Editing a minibinder against a restriction-modification specificity protein

A tyrosine stands among the leucines and lysines near the helical C-terminal end of the target, a type I restriction modification DNA specificity domain-containing protein from Limosilactobacillus reuteri. This helical stretch and a loop near the N-terminus form the binding site.

The target sequence is: MDISGNKNNKQPILKFKNFRNNWREYKLSEIVNLEDNKRKPVKATERIRGKIPYYGANGIQDYVKGYTHIGKHVLIAEDGANSVDDYPIYFIYSPSWINNHTHVLTAKEEILSSEFLAYALKKINYAKYLVGSGRYKLNAEILKLIPLKIPTMNEQKYIESNLSKIDKLIALQQNKLTQLTALKKYLLQKLFI

The starting binder has three helices and 63 residues: MSEDKRIAKKLLKKAYENSKDDEEILKRFAKLYGLNPDDPEKVSKEYKDVYEELFEFIDNIED

In silico complex, binder last:
Amino acid sequence: MDISGNKNNKQPILKFKNFRNNWREYKLSEIVNLEDNKRKPVKATERIRGKIPYYGANGIQDYVKGYTHIGKHVLIAEDGANSVDDYPIYFIYSPSWINNHTHVLTAKEEILSSEFLAYALKKINYAKYLVGSGRYKLNAEILKLIPLKIPTMNEQKYIESNLSKIDKLIALQQNKLTQLTALKKYLLQKLFI
Amino acid sequence: MSEDKRIAKKLLKKAYENSKDDEEILKRFAKLYGLNPDDPEKVSKEYKDVYEELFEFIDNIED
């Protein structure tokens, strides 16, 4: 299969020789908790400077004192996403201050790894879920209905650890390892959907 | 071996070859992986080992 992602409308999931279980489909609501209720926007002029990342729709906007959330989460833009094709999704694992422009997902850890979830969400076509006519929004109720295919936890860990290695290598050089960016895109495209 | 796996391996090999002797990348790699930067042979070996693990990951994909 070429790297262009030429699909014929059937979603073959790339399989590894050592994993025989079929991937099971879930609605997102079945495998995550939504923790949006703890979000708190703060105007830039009212923020108290600190070491805690302050997150908006497209990632870190500032560093502040205090936090709204702790532990592992996946952030996915609600409104103000800067790209539909590279939709803003972040795995986080530290105290964080999260504003009201990104949804906060916490994986149900018996079923789903939060880090795997962040990778799995990256390849969904968000254009069909967004609403609006010049500004688009991913509603929480629509988000909850998004279907994902999920393997066993052992396979999730296998996939996420290797994709993480690729991400760490990409981060080392910023633009010198474009081959790894292309490889990551190919792997995400073939493993999900 | 499928064409997709061949392309993936080629991309991974090029990334390694383009970076294996880059002092700045290896210095950053050492910091990220908690390695002693004054032991460049170990840093280079660990850098190669990560790529070998990724080659195995790709090889483990069914055709």

All structures and outcomes here come from computation, not from experiment.

1. Where does the D4→W + D22→T + V50→F + Y51→M design land relative to the starting binder? Far below it, with no reliable binding arrangement predicted. In the starting binder, D4 lies against target Y186, D22 forms a salt bridge with target K176, and V50 and Y51 meet target L169. Lost charge pairing or added bulk could be responsible, but the edits cannot be judged separately. The start remains the running best.

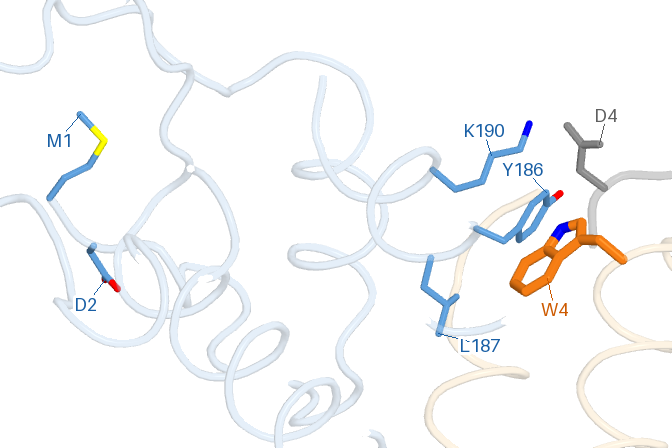
D4→W is shown near target Y186, L187 and K190, with the old side chain gray, the new one orange and target residues blue. These views use one predicted model apiece and draw its polar contacts as dashes; only those that persist from model to model count as bonds in the text.

2. Does the R28→H design bind more tightly or more loosely than the running best? More loosely, by prediction. In helix 2, binder R28 rests against target L172 and hydrogen-bonds to its backbone, whereas histidine only grazes that leucine. The shorter side chain probably cannot reach the backbone, and R28 stays.

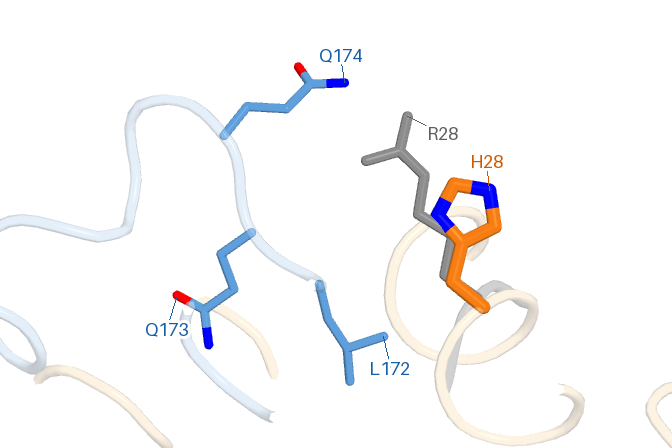
R28→H is shown with target L172, Q173 and Q174.

3. Does A8→L leave binding intact? Yes, and it improves predicted binding. Alanine in helix 1 scarcely reaches target L183 and Y186, while leucine settles against Y186 and L187, apparently filling spare hydrophobic space. Target Y186 also gains a hydrogen bond from binder D4 and contact with binder I7. Farther away, binder N60 meets target F16, and binder F57 leaves target I159. The edit is carried forward.

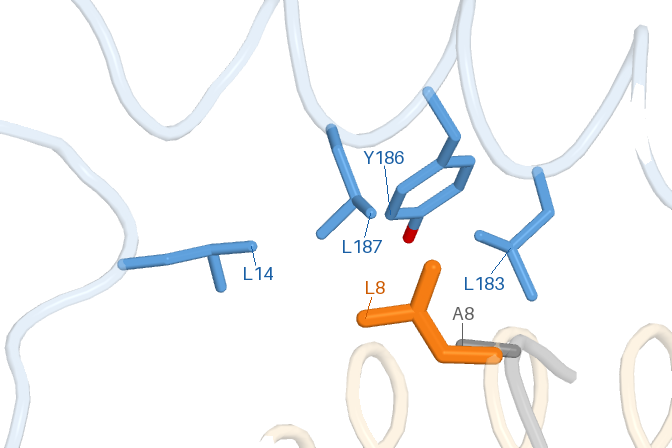
A8→L is shown with target L14, L183, Y186 and L187.

4. How does I25→Q + Y51→A + E53→R + N60→Q alter recognition of the target? Predicted recognition worsens greatly, and no dependable complex emerges. The edits take nonpolar surface from binder I25, beside target L172, and from binder Y51, beside target L169. They also reverse the charge of binder E53, which pairs with target K165, and lengthen binder N60, which hydrogen-bonds to target N18, Y158 and the K17 backbone. Any of these could matter, and none is kept.

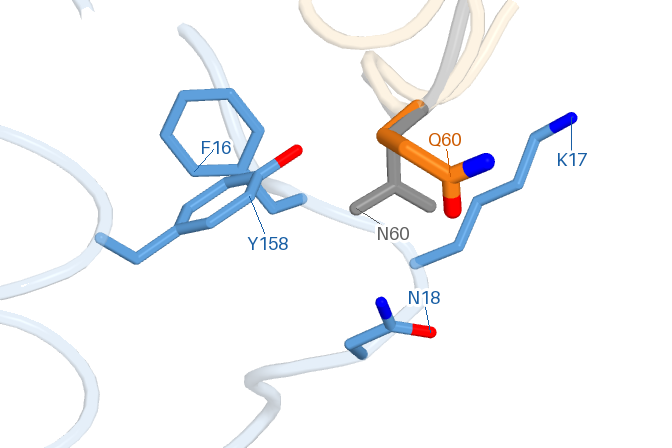
N60→Q is shown with target F16, K17, N18 and Y158.

5. Suppose D4→F + I7→V + Y47→F + F57→Y were present. Would this be a poorer binder? Yes, it is predicted to be far poorer, and its placement becomes uncertain. Phenylalanine cannot reproduce binder D4's hydrogen bond to target Y186 or its salt bridge with K190. Binder I7 shrinks beside Y186, Y47 loses a hydroxyl beside target L169, and F57 gains one among target F16, Y158 and N162. The lost polar bonds are one plausible cause, and the whole set is dropped.

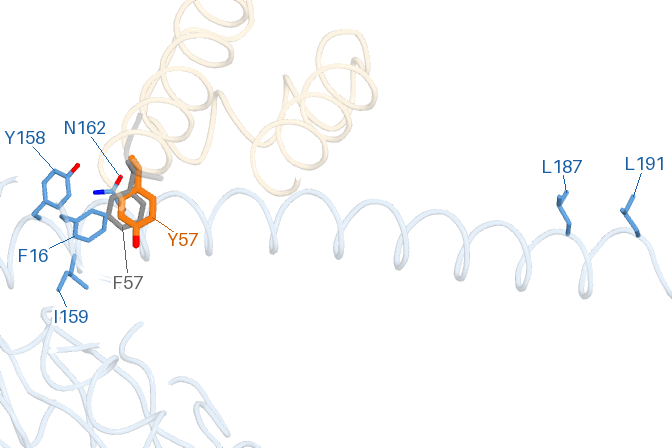
F57→Y is shown with target F16, Y158, N162, L187 and L191.

6. Is I58→N harmful or helpful to the complex? Very harmful in the prediction, which no longer settles on a bound position. Binder I58 only brushes target L183, so direct contact hardly explains a loss this large. The isoleucine may support the helical bundle or occupy a sheltered spot where a polar amide lacks partners. I58 stays.

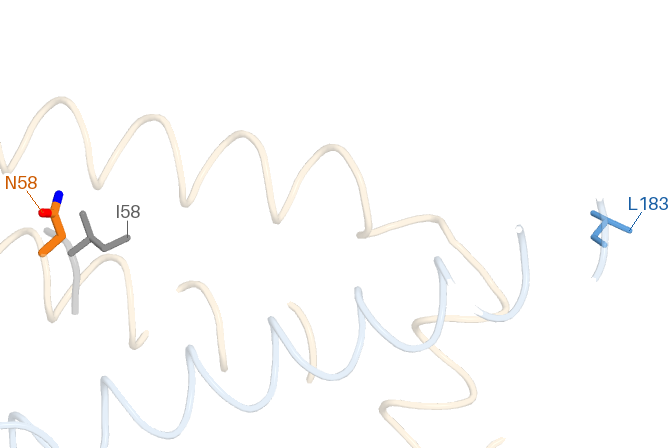
I58→N is shown with target L183.

7. Where does the F55→R design land relative to the running best? Below it in predicted binding. Neither side chain at this helix 3 position keeps a contact with the target, and binder F57 even regains target I159, so the contacts do not explain the decline. Exchanging an aromatic ring for a charge may disturb the binder's own packing. The edit is dropped.

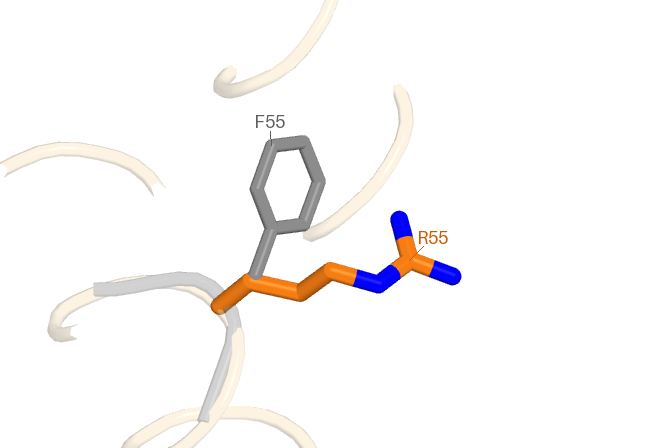
F55→R is shown, with no target residue close enough to draw.

8. Does D4→A + I7→V + V50→P + D59→N make binding tighter or looser? Much looser, as computed, with no trustworthy arrangement of the partners. Binder D4 again loses the group that bonds to target Y186 and K190, and I7 again shrinks. Proline replaces binder V50 beside target L169 and may distort helix 3. Binder D59 bonds to target K17 through backbone, which asparagine could in principle preserve. No single cause is isolated, and the running best stands.

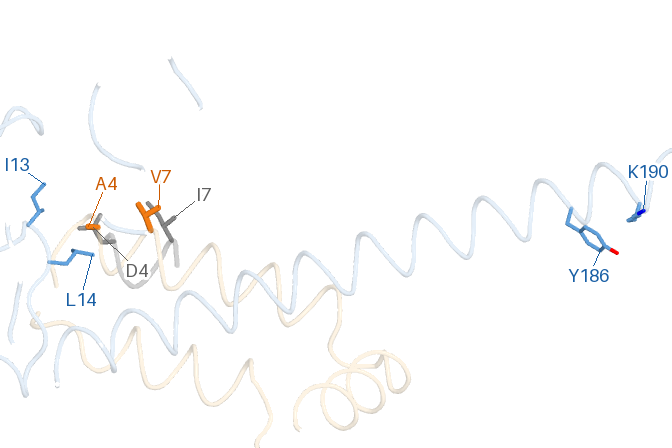
D4→A + I7→V is shown with target I13, L14, Y186 and K190.

9. Does L54→F leave binding intact? No, it severely impairs predicted binding. Binder L54 in helix 3 nestles against target N162, K165 and I166. Phenylalanine gives up K165 and reaches target L183 and L187, while binder L8 also picks up L183. The new contacts do not account for the loss, though the larger ring may strain the fit between the helices. L54 stays.

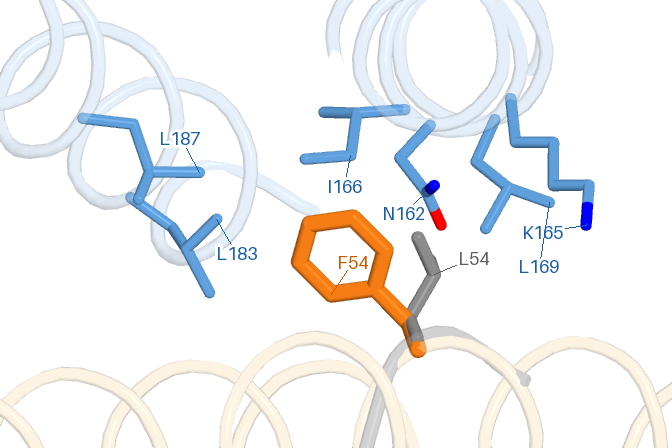
L54→F is shown with target N162, K165, I166, L183 and L187.

10. How does N18→L in the binder alter recognition of the target? Predicted recognition improves. The helix 1 asparagine only skims target L177 and Q179, whereas leucine sits firmly against L177. Target L183 meanwhile gains binder L8 as a partner and loses binder L12. Matching one leucine with another probably buries nonpolar surface better than the amide does. The edit joins A8→L in the running best.

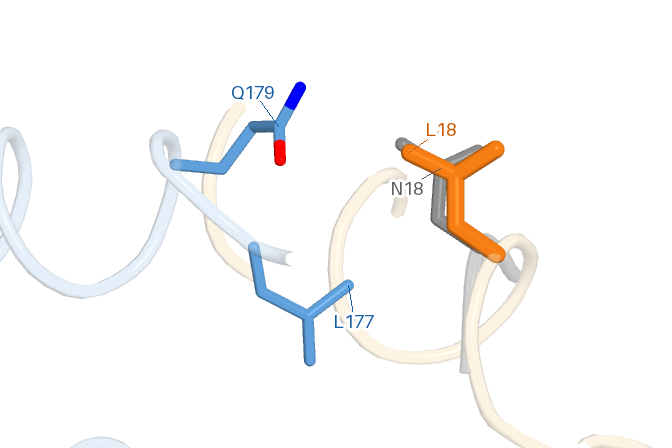
Binder N18→L is shown with target L177 and Q179.

11. Suppose D38→K were present. Would the binder become poorer? No, it is expected to bind about as well as before. Neither residue at this binder loop position makes lasting contact with the target, which probably explains why reversing the charge matters so little. The edit is not carried forward.

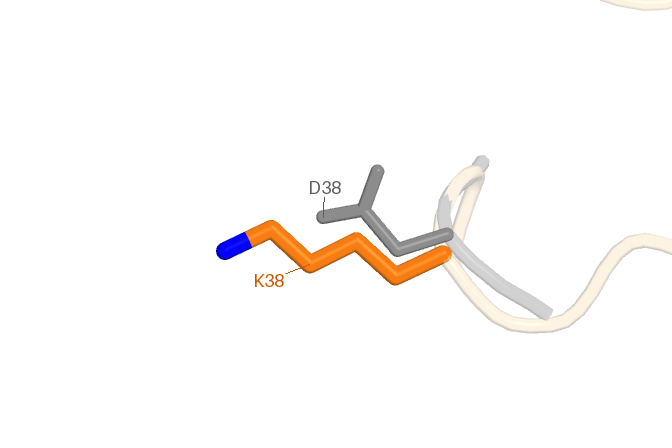
D38→K is shown, with no target residue near enough to draw.

12. Is P40→K harmful or helpful to the complex? Harmful, as modelled. Neither residue engages the target steadily, so the contacts offer no explanation. Binder P40 lies at the beginning of helix 3, where proline's rigidity may help set the helix in place. P40 stays.

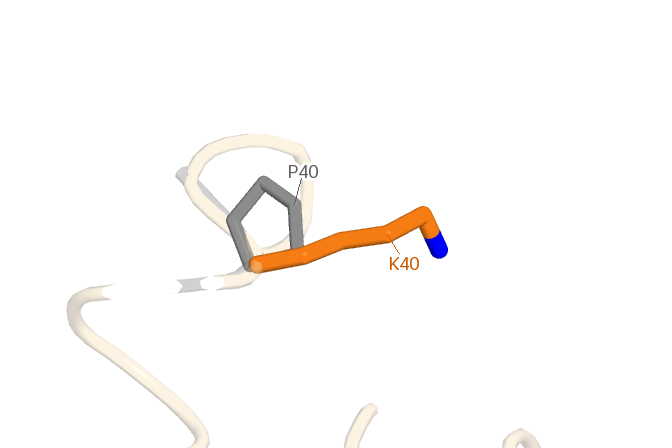
P40→K is shown, with no target residue within drawing range.

13. Where does the I7→L design land relative to the running best? Below it, by prediction. Both side chains lie against target Y186, but the salt bridges from binder D4 to target K190 and from binder E62 to target R20 disappear. The different branching may shift how the binder sits, with effects beyond the edited position. I7 stays.

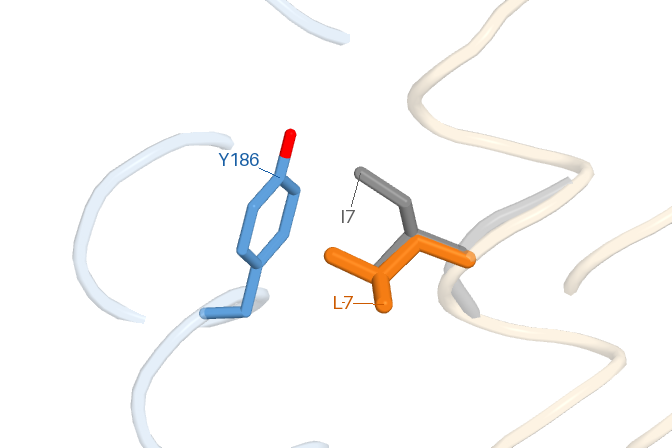
I7→L is shown with target Y186.

14. Does the K10→S + L32→K + S44→K + E52→D design bind more tightly or more loosely than the running best? More tightly, in the prediction. Binder L32 in helix 2 contacts target K168 and L172, and lysine keeps only K168. Binder positions 10, 44 and 52 have no persistent target contact before or after. The contacts therefore leave the gain unexplained, and no edit can take individual credit. All four are carried forward.

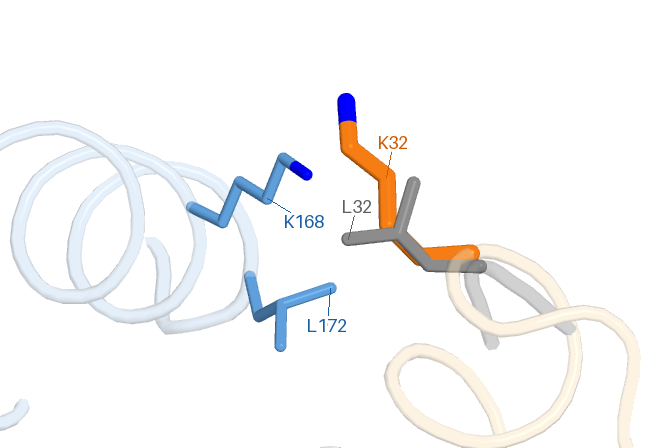
L32→K is shown with target K168 and L172.

15. Does E24→D + R28→L + Y51→M + E62→Y leave binding intact? No, predicted binding falls steeply, and the binder cannot be placed reliably. In the running best, R28 hydrogen-bonds to target Q174 and E62 forms a salt bridge with target R20, and their replacements can do neither job. Binder Y51 also loses its ring beside target L169, while E24 has only a glancing contact with target K176 to lose. The missing polar bonds may contribute, but their share is unknown. The set is dropped.

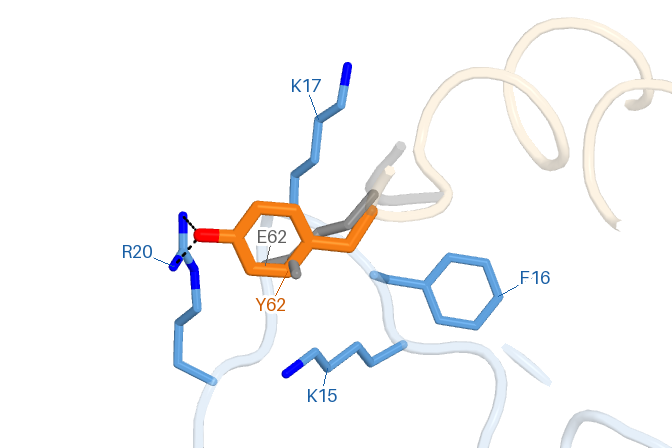
E62→Y is shown with target K15, F16, K17 and R20.

The best design overall is design 14, which carries A8→L + K10→S + N18→L + L32→K + S44→K + E52→D and is predicted to bind far better than the start.

Its sequence is: MSEDKRILKSLLKKAYELSKDDEEILKRFAKKYGLNPDDPEKVKKEYKDVYDELFEFIDNIED

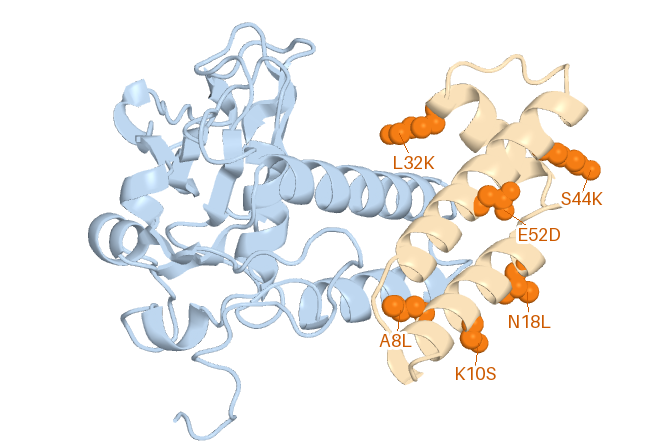
The final complex is shown with the target pale blue, the binder pale orange and the side chains that differ from the start as orange spheres.

For this target, the predictions favor well-fitted hydrophobic side chains along its leucine-rich helical surface. In helix 1, that means leucine at position 8 against target L183, Y186 and L187, leucine at 18 against target L177, and isoleucine over leucine at 7. In helix 3, it means leucine over phenylalanine at 54 and isoleucine over asparagine at 58. Binder V50 and Y51 cover target L169, and binder F57 lies against target F16 and Y158, although none of these is tested alone.

Around that core, the favored design keeps polar partners. Arginine does better than histidine at binder position 28. Acidic binder residues D4, D22, E53 and E62 pair with target K190, K176, K165 and R20 respectively, though they are edited only in groups. Binder N60 and E62 also hold the target loop through backbone hydrogen bonds to K17 and K15. The predictions favor preserving these links and avoiding extra bulk at 54, a polar amide at 58, and positive charges in place of binder P40 or F55, which matter even without steady target contact.